User: A phenylalanine flanked by two acidic residues marks a loop of my target, a DUF3168 domain-containing protein.

Target: MPIRNQIEAITQTLTGQPAFIYGTVNEINQLADDASFPCVFMYPLQPIGISAQVNGSVDNNFSVYLEFLYKTEFDQYTSDNETYVNQALRMANEFIVKASKYREGDGRYFRIKAGDKAKCLPVYNKFDVNSTGVNLTITLSTMYYEAF

Starting minibinder: SSREELERELEELKEEFKQRRRAFREQLNPVLEERQREAEAEIQAQPSSEARQELRNQKFRELIEFDNQQQQQKGEELRPEYLERKAEILARH

Computed backbone of the complex, before any changes:
């Protein structure tokens, strides 16, 4: 299963049942006009590398860039924006937990790469419909096993 | 009615500022595209596959952060005018 589909499946299990939109930076800017919120936006996967293990398996490492956004009113100030940043942070944390427990029917799963720390930064006033939340950058690893 | 006029004026203001932000985003799109092209040229100049992958991740992260910063700054720039004009509309009604 493509990594994008696995990430979308995890997103569908999140509290709040956010919409999911995938695209390039320019495509996402356009698609956001019609998005349902809350929404998870996924940018294109950025491969980090492929690592072979002595047991005949390989790790596929991906940089994943997600934004967890709530629709917010443009005239909202300080404390209301912090509320949505905190809600989005909880959703991003829930995603990380669920991604770490994710299993395919064949046993494949994601791991958070220990050498790369998750980065989570607030996002304000994004898109013309105005949205607020967090950007999450993480490295996910999935195991490909071909010994048989 | 005065209530209908208030609601119309508030909606017109909201739509005006939404369109100003859209116009900015549309101006930003070609800047993002040019940065992507410049990044790709720099990536392809790297001497190894590992160096290209590492630079690609760096450049992509920088592009997303630049886009977020630009949209955030534009919103902060516009908000005081929006609030002032909203207050003027409310005061007339």
């Amino acid at each position: 299963m493509p990594i994008r589909n696995q990430i979308e499946a995890i997103t569908q299990t999140l509290t709040g049942q956010p919409a999911f939109i995938y695209g390039t930076v320019n495509e996402i800017n356009q698609l956001a006009d019609d998005a349902s919120f809350p929404c998870v936006f996924m940018y294109p996967l950025q491969p980090i590398g492929i690592s072979a293990q002595v047991n005949g398996s390989v790790d596929n490492n991906f940089s994943v860039y997600l934004e967890f956004l709530y629709k917010t009113e443009f005239d909202q100030y300080t404390s209301d924006n912090e509320t949505y940043v905190n809600q989005a942070l909880r959703m991003a944390n829930e995603f990380i937990v669920k991604a770490s427990k994710y299993r395919e029917g064949d046993g494949r799963y994601f791991r958070i790469k220990a050498g790369d720390k998750a980065k989570c930064l607030p996002v304000y006033n994004k898109f013309d419909v105005n949205s607020t939340g967090v950007n999450l950058t993480i490295t996910l690893s999935t195991m490909y096993y071909e010994a048989f | 009615s005065s209530r209908e006029e208030l609601e119309r004026e508030l909606e017109e203001l909201k739509e005006e500022f939404k369109q100003r932000r859209r116009a900015f985003r549309e101006q930003l799109n070609p800047v993002l595209e040019e940065r992507q092209r410049e990044a790709e040229a720099e990536i392809q100049a790297q001497p190894s596959s590992e160096a290209r992958q590492e630079l690609r991740n760096q450049k992509f992260r920088e592009l997303i952060e630049f886009d977020n910063q630009q949209q955030q700054q534009k919103g902060e720039e516009l908000r005081p005018e929006y609030l002032e004009r909203k207050a003027e509309i409310l005061a007339r009604h």

How do they meet?

Advisor: Binder helices 1 and 2 both reach that residue, target F74, and helix 2 extends across target K126 and Y65. All structures, and all verdicts on whether binding improves, weakens or holds, are computed rather than measured.

User: The first candidate changes the binder's F to Y at position 17, Q to I at 36, F to Y at 60 and L to Y at 78. F60 nestles among target V25, Y43, P44, Q46 and Y65.

Advisor: It is a far poorer predicted binder. Y60 holds no lasting contact, suggesting its hydroxyl suits that largely nonpolar patch badly, though the other substitutions may contribute.

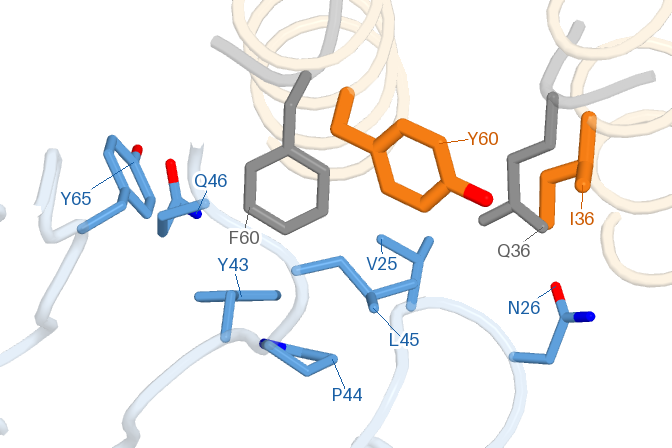
Substitutions at 60 (F to Y) and 36 (Q to I) near target V25 and Y65, with old side chains gray, new ones orange and target residues blue. Only one of the repeated predictions is pictured each time, with dashes for its possible hydrogen bonds; the text goes by what most predictions agree on, which may be fewer bonds.

User: What about R to Y at position 21 and N to E at 57? R21, on helix 1, hydrogen-bonds to the backbone of target N125 and F127; N57's backbone bonds to target Y65.

Advisor: This is a comparable predicted binder, so the baseline stays. Y21 keeps both backbone bonds and E57 bonds to Y65, which may explain the tolerance.

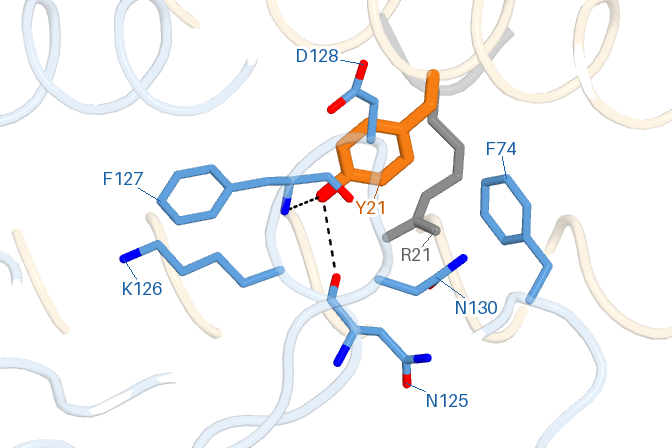
R to Y at position 21, beside target N125 and F127.

User: Next is K to R at position 18, L to Y at 63, Y to K at 82 and K to Y at 86. Y82 and K86 both contact target D75.

Advisor: That makes a poorer predicted binder. Y86 rests against target F74 and D75, but packing probably cannot replace K86's salt bridge.

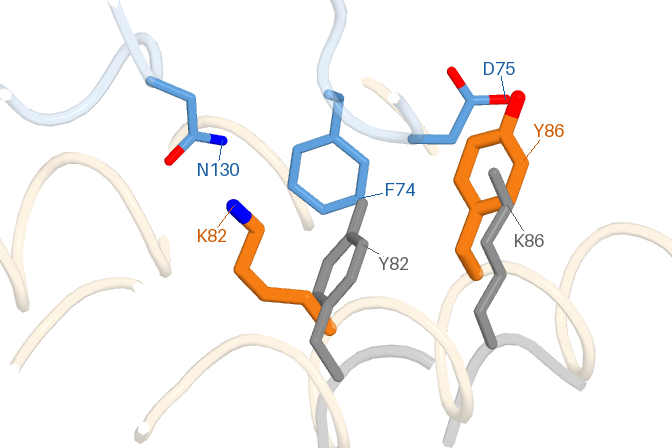
Y to K at position 82 and K to Y at 86, near target F74 and D75.

User: And I to L at position 64, D to R at 67, L to I at 78 and K to M at 86? D67 pairs with target K126.

Advisor: The result is a much poorer predicted binder. R67 bonds to target Y43 but likely repels K126, and M86 forfeits the bridge to target D75.

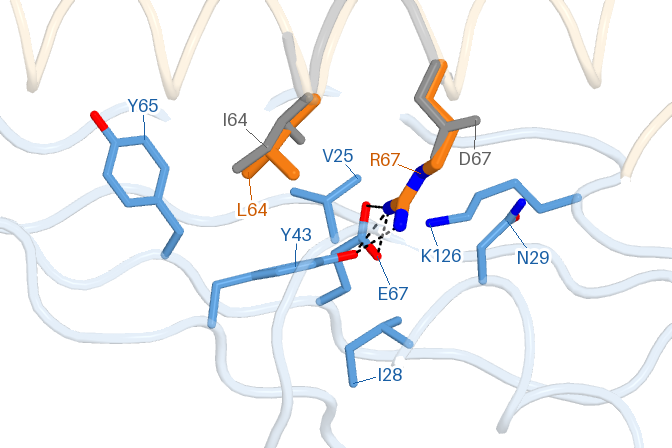
D to R at position 67 and I to L at 64, near target Y43 and K126.

User: Consider Q to A at position 53, R to L at 61, N to D at 68 and G to A at 75. R61 lies near target K119; N68 bonds to target E67 and K126.

Advisor: It is a better predicted binder and becomes the baseline. D68 forms a salt bridge with K126 despite nearby E67. L61 meets target Y65 and T137, while A53 and A75 touch target I48 and F74 respectively. Improved charge matching plausibly helps, though no substitution is isolated.

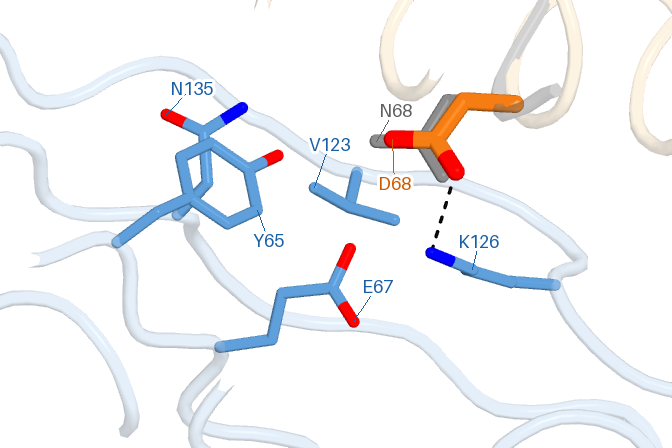
N to D at position 68, beside target E67 and K126.

User: How about F to R at position 17, N to H at 57, Y to Q at 82 and K to T at 86? N57 bonds to target S63, while Y82 and K86 hold target D75.

Advisor: A far poorer predicted binder results. H57 keeps its bond, but Q82 and T86 both release D75, a likely cost.

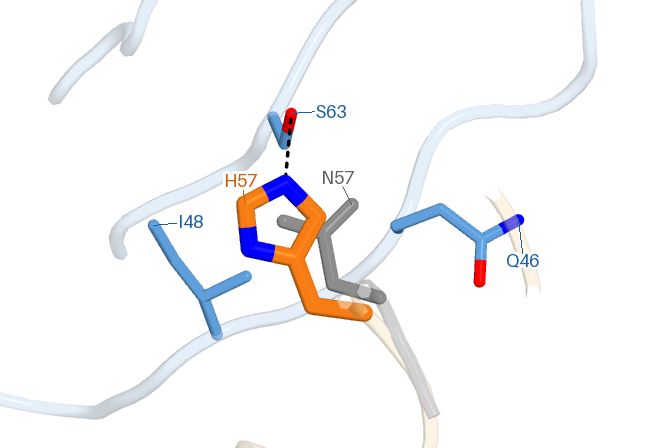
N to H at position 57, near target I48 and S63.

User: Take K to L at position 18, L to D at 32, A to L at 75 and L to P at 78. A75 and L78 lean on target F74.

Advisor: This candidate is a much poorer predicted binder. L75 shifts to target N125, and P78 only grazes F74. Proline may also distort helix 2.

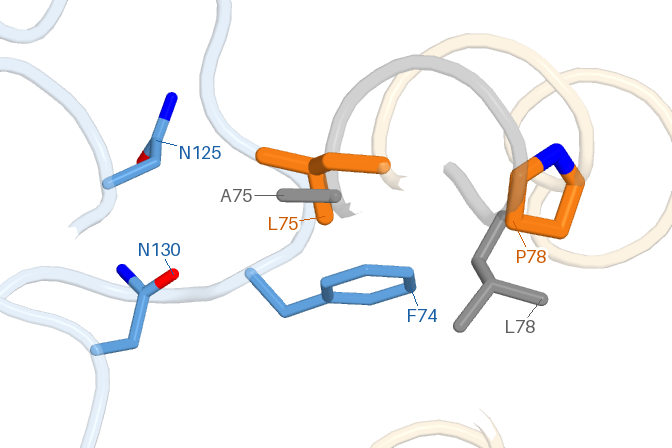
A to L at position 75 and L to P at 78, near target F74 and N125.

User: What of K to R at position 18, Q to E at 27, D to E at 68 and Y to F at 82? D68 pairs with target K126; Y82 covers target F74 and D75.

Advisor: It is an equivalent predicted binder and is not adopted. E68 retains the bridge and F82 the packing, so acid length and the hydroxyl seem unimportant.

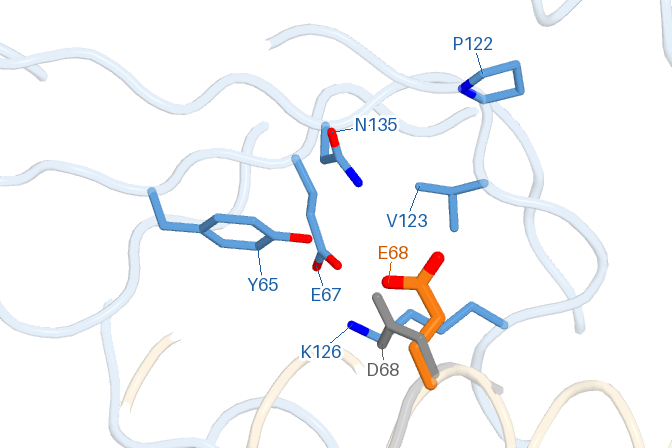
D to E at position 68, near target V123 and K126.

User: And F to L at position 60 with Q to H at 71? F60 now touches target Y43, P44 and Q46; Q71 bonds to target N29 and F127.

Advisor: The pair gives a better predicted binder and carries forward. H71 keeps both bonds and adds packing against target K126 and F127, while L60 contacts target P44, Q46 and Y65. Either may fit more snugly.

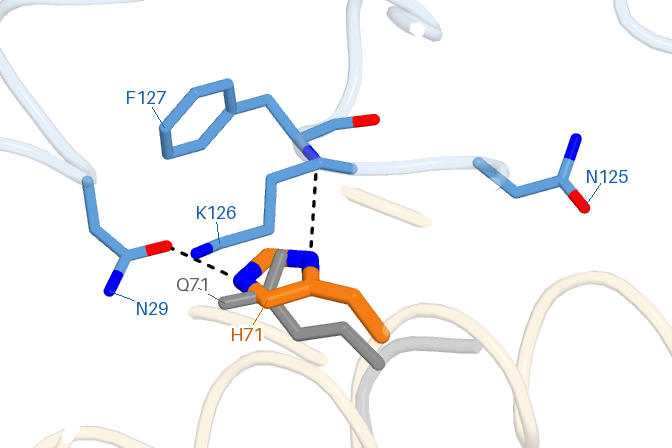
Q to H at position 71, among target N29, K126 and F127.

User: Next come R to M at position 22, A to V at 53, L to Y at 63 and R to L at 79. R22 bridges target D33 and D128; R79 bonds to target N125 and F74's backbone.

Advisor: That is a far poorer predicted binder. M22 and L79 still pack but cannot supply those polar links, and Y63 loses target V25. Each loss may matter.

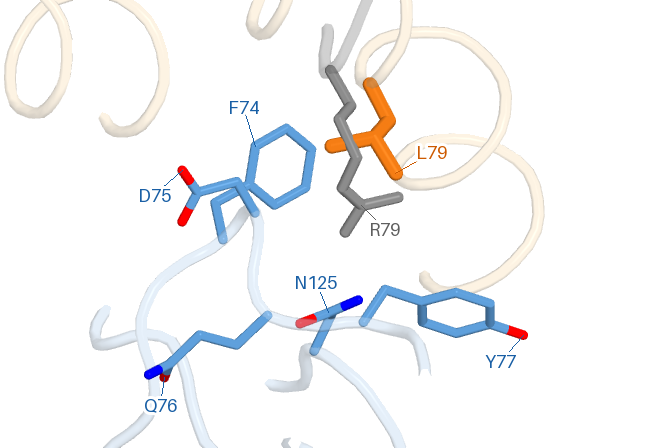
R to L at position 79, near target F74 and N125.

User: What about K to G at position 14, R to F at 21, L to F at 78 and L to A at 83? K14 pairs with target E73; R21 bonds to target N125, F127 and N130.

Advisor: It yields a much poorer predicted binder. F21 lies against target F127 and D128 without the hydrogen bonds that arginine and tyrosine make, a plausible penalty. The other three positions lose contact.

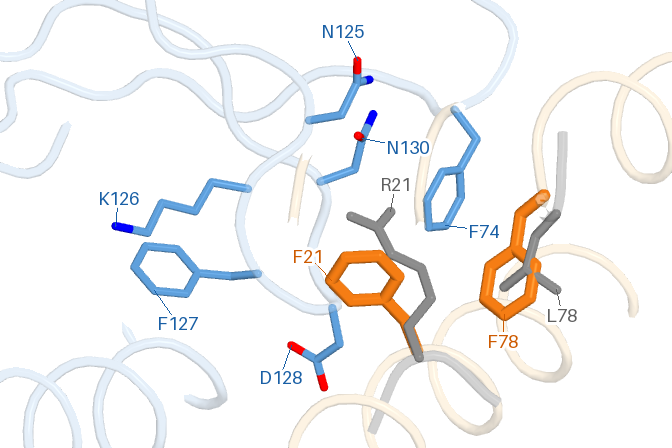
R to F at position 21 and L to F at 78, near target F74 and F127.

User: Consider L to V at position 60, L to K at 61, L to S at 78 and R to F at 79. The first two touch target Y65, the others target F74.

Advisor: This is a far poorer predicted binder. V60 misses target P44, K61 brings positive charge near target K119, S78 leaves F74, and F79 packs without hydrogen bonding. The damage is probably shared.

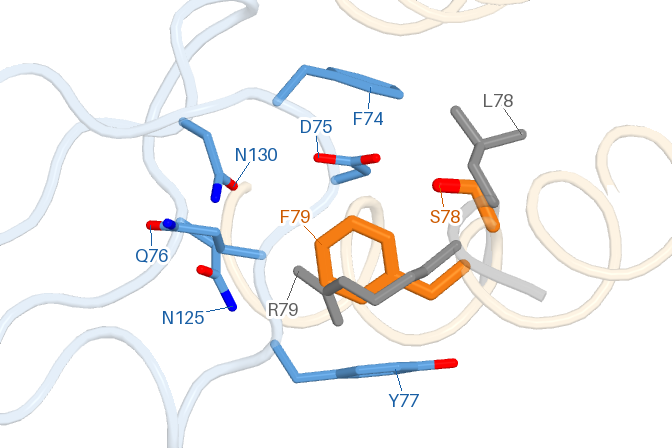
R to F at position 79 and L to S at 78, near target F74 and Y77.

User: And L to F at position 60, D to N at 67, H to Q at 71 and Y to F at 82? D67 and H71 both contact target N29 and K126.

Advisor: A poorer predicted binder emerges. N67 and Q71 keep N29 but lose K126. The missing salt bridge may compound the reversions at 60 and 71.

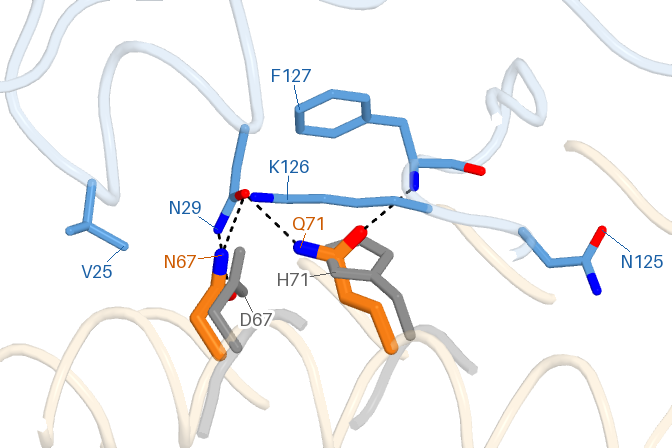
H to Q at position 71 and D to N at 67, near target N29 and K126.

User: How about N to M at position 29, E to Q at 54, N to A at 57 and Q to H at 72? Binder N29 bonds to target N26, N57 bonds to target S63 and Y65, and E54 has no stable partner.

Advisor: It is a better predicted binder and the new baseline. M29 packs against N26, Q54 bonds to target I48's backbone, and H72 stays on target Y124. The gains perhaps outweigh the side-chain bonds A57 gives up.

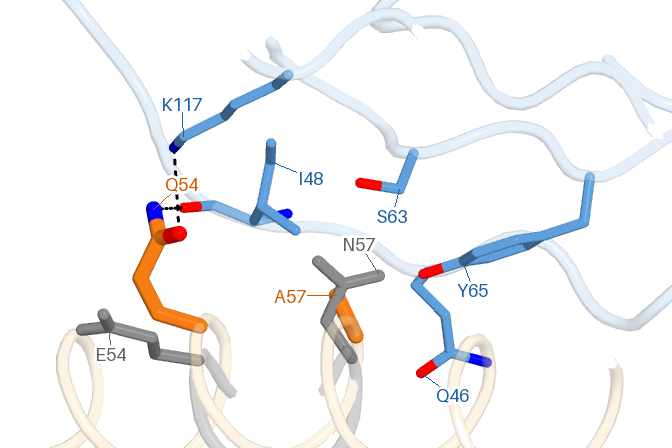
N to A at position 57 and E to Q at 54, near target I48 and Y65.

User: What of A to V at position 53 and L to M at 61? A53 brushes target P47 and I48; L61 rests on target Y65.

Advisor: This is a similar predicted binder, leaving the baseline unchanged. V53 settles against I48 and M61 adds target K119 and T137. The contacts do not explain why nothing improves.

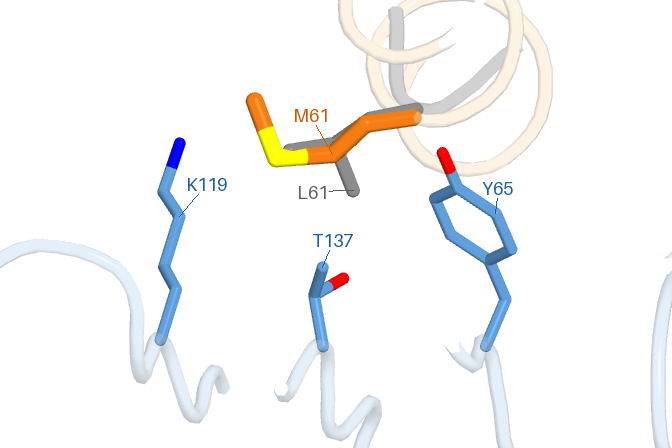
L to M at position 61, near target Y65, K119 and T137.

User: Which design is best overall?

Advisor: The baseline combining the three adopted candidates, a far better predicted binder than the start, with a confidently modelled interface: SSREELERELEELKEEFKQRRRAFREQLMPVLEERQREAEAEIQAQPSSEARAQLRAQKLLELIEFDDQQHHQKAEELRPEYLERKAEILARH

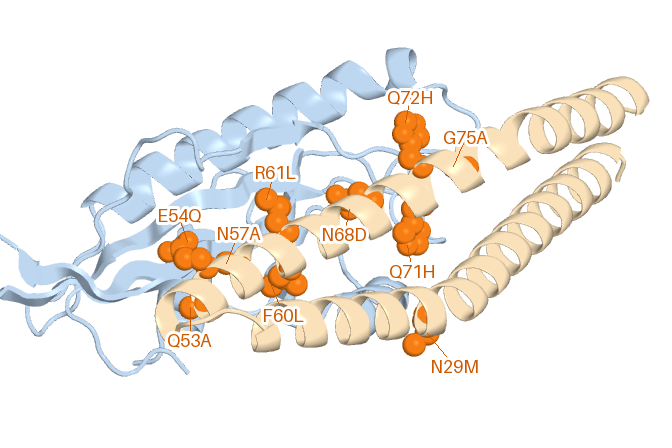
The final complex, with the target pale blue, the binder pale orange and substituted side chains as orange spheres.

User: What does this target want from a binder?

Advisor: Because substitutions come in groups, individual roles are inferred. The predictions favor positive binder residues at 14, 22, 25 and 86, facing target E73, D33, D128 and D75, and acids at 67 and 68 beside target K126. They favor hydrogen-bond donors at 21, 71 and 79 for the target's loop backbones, aliphatic side chains at 60, 61 and 64 over target Y65, and an aromatic ring at 82 against target F74.

They disfavor positive charge at binder positions 61 and 67, purely nonpolar replacements at 21, 22 and 79, and tyrosine or valine at 60. Leucine looks safest at 78, since every candidate replacing it is a far poorer predicted binder.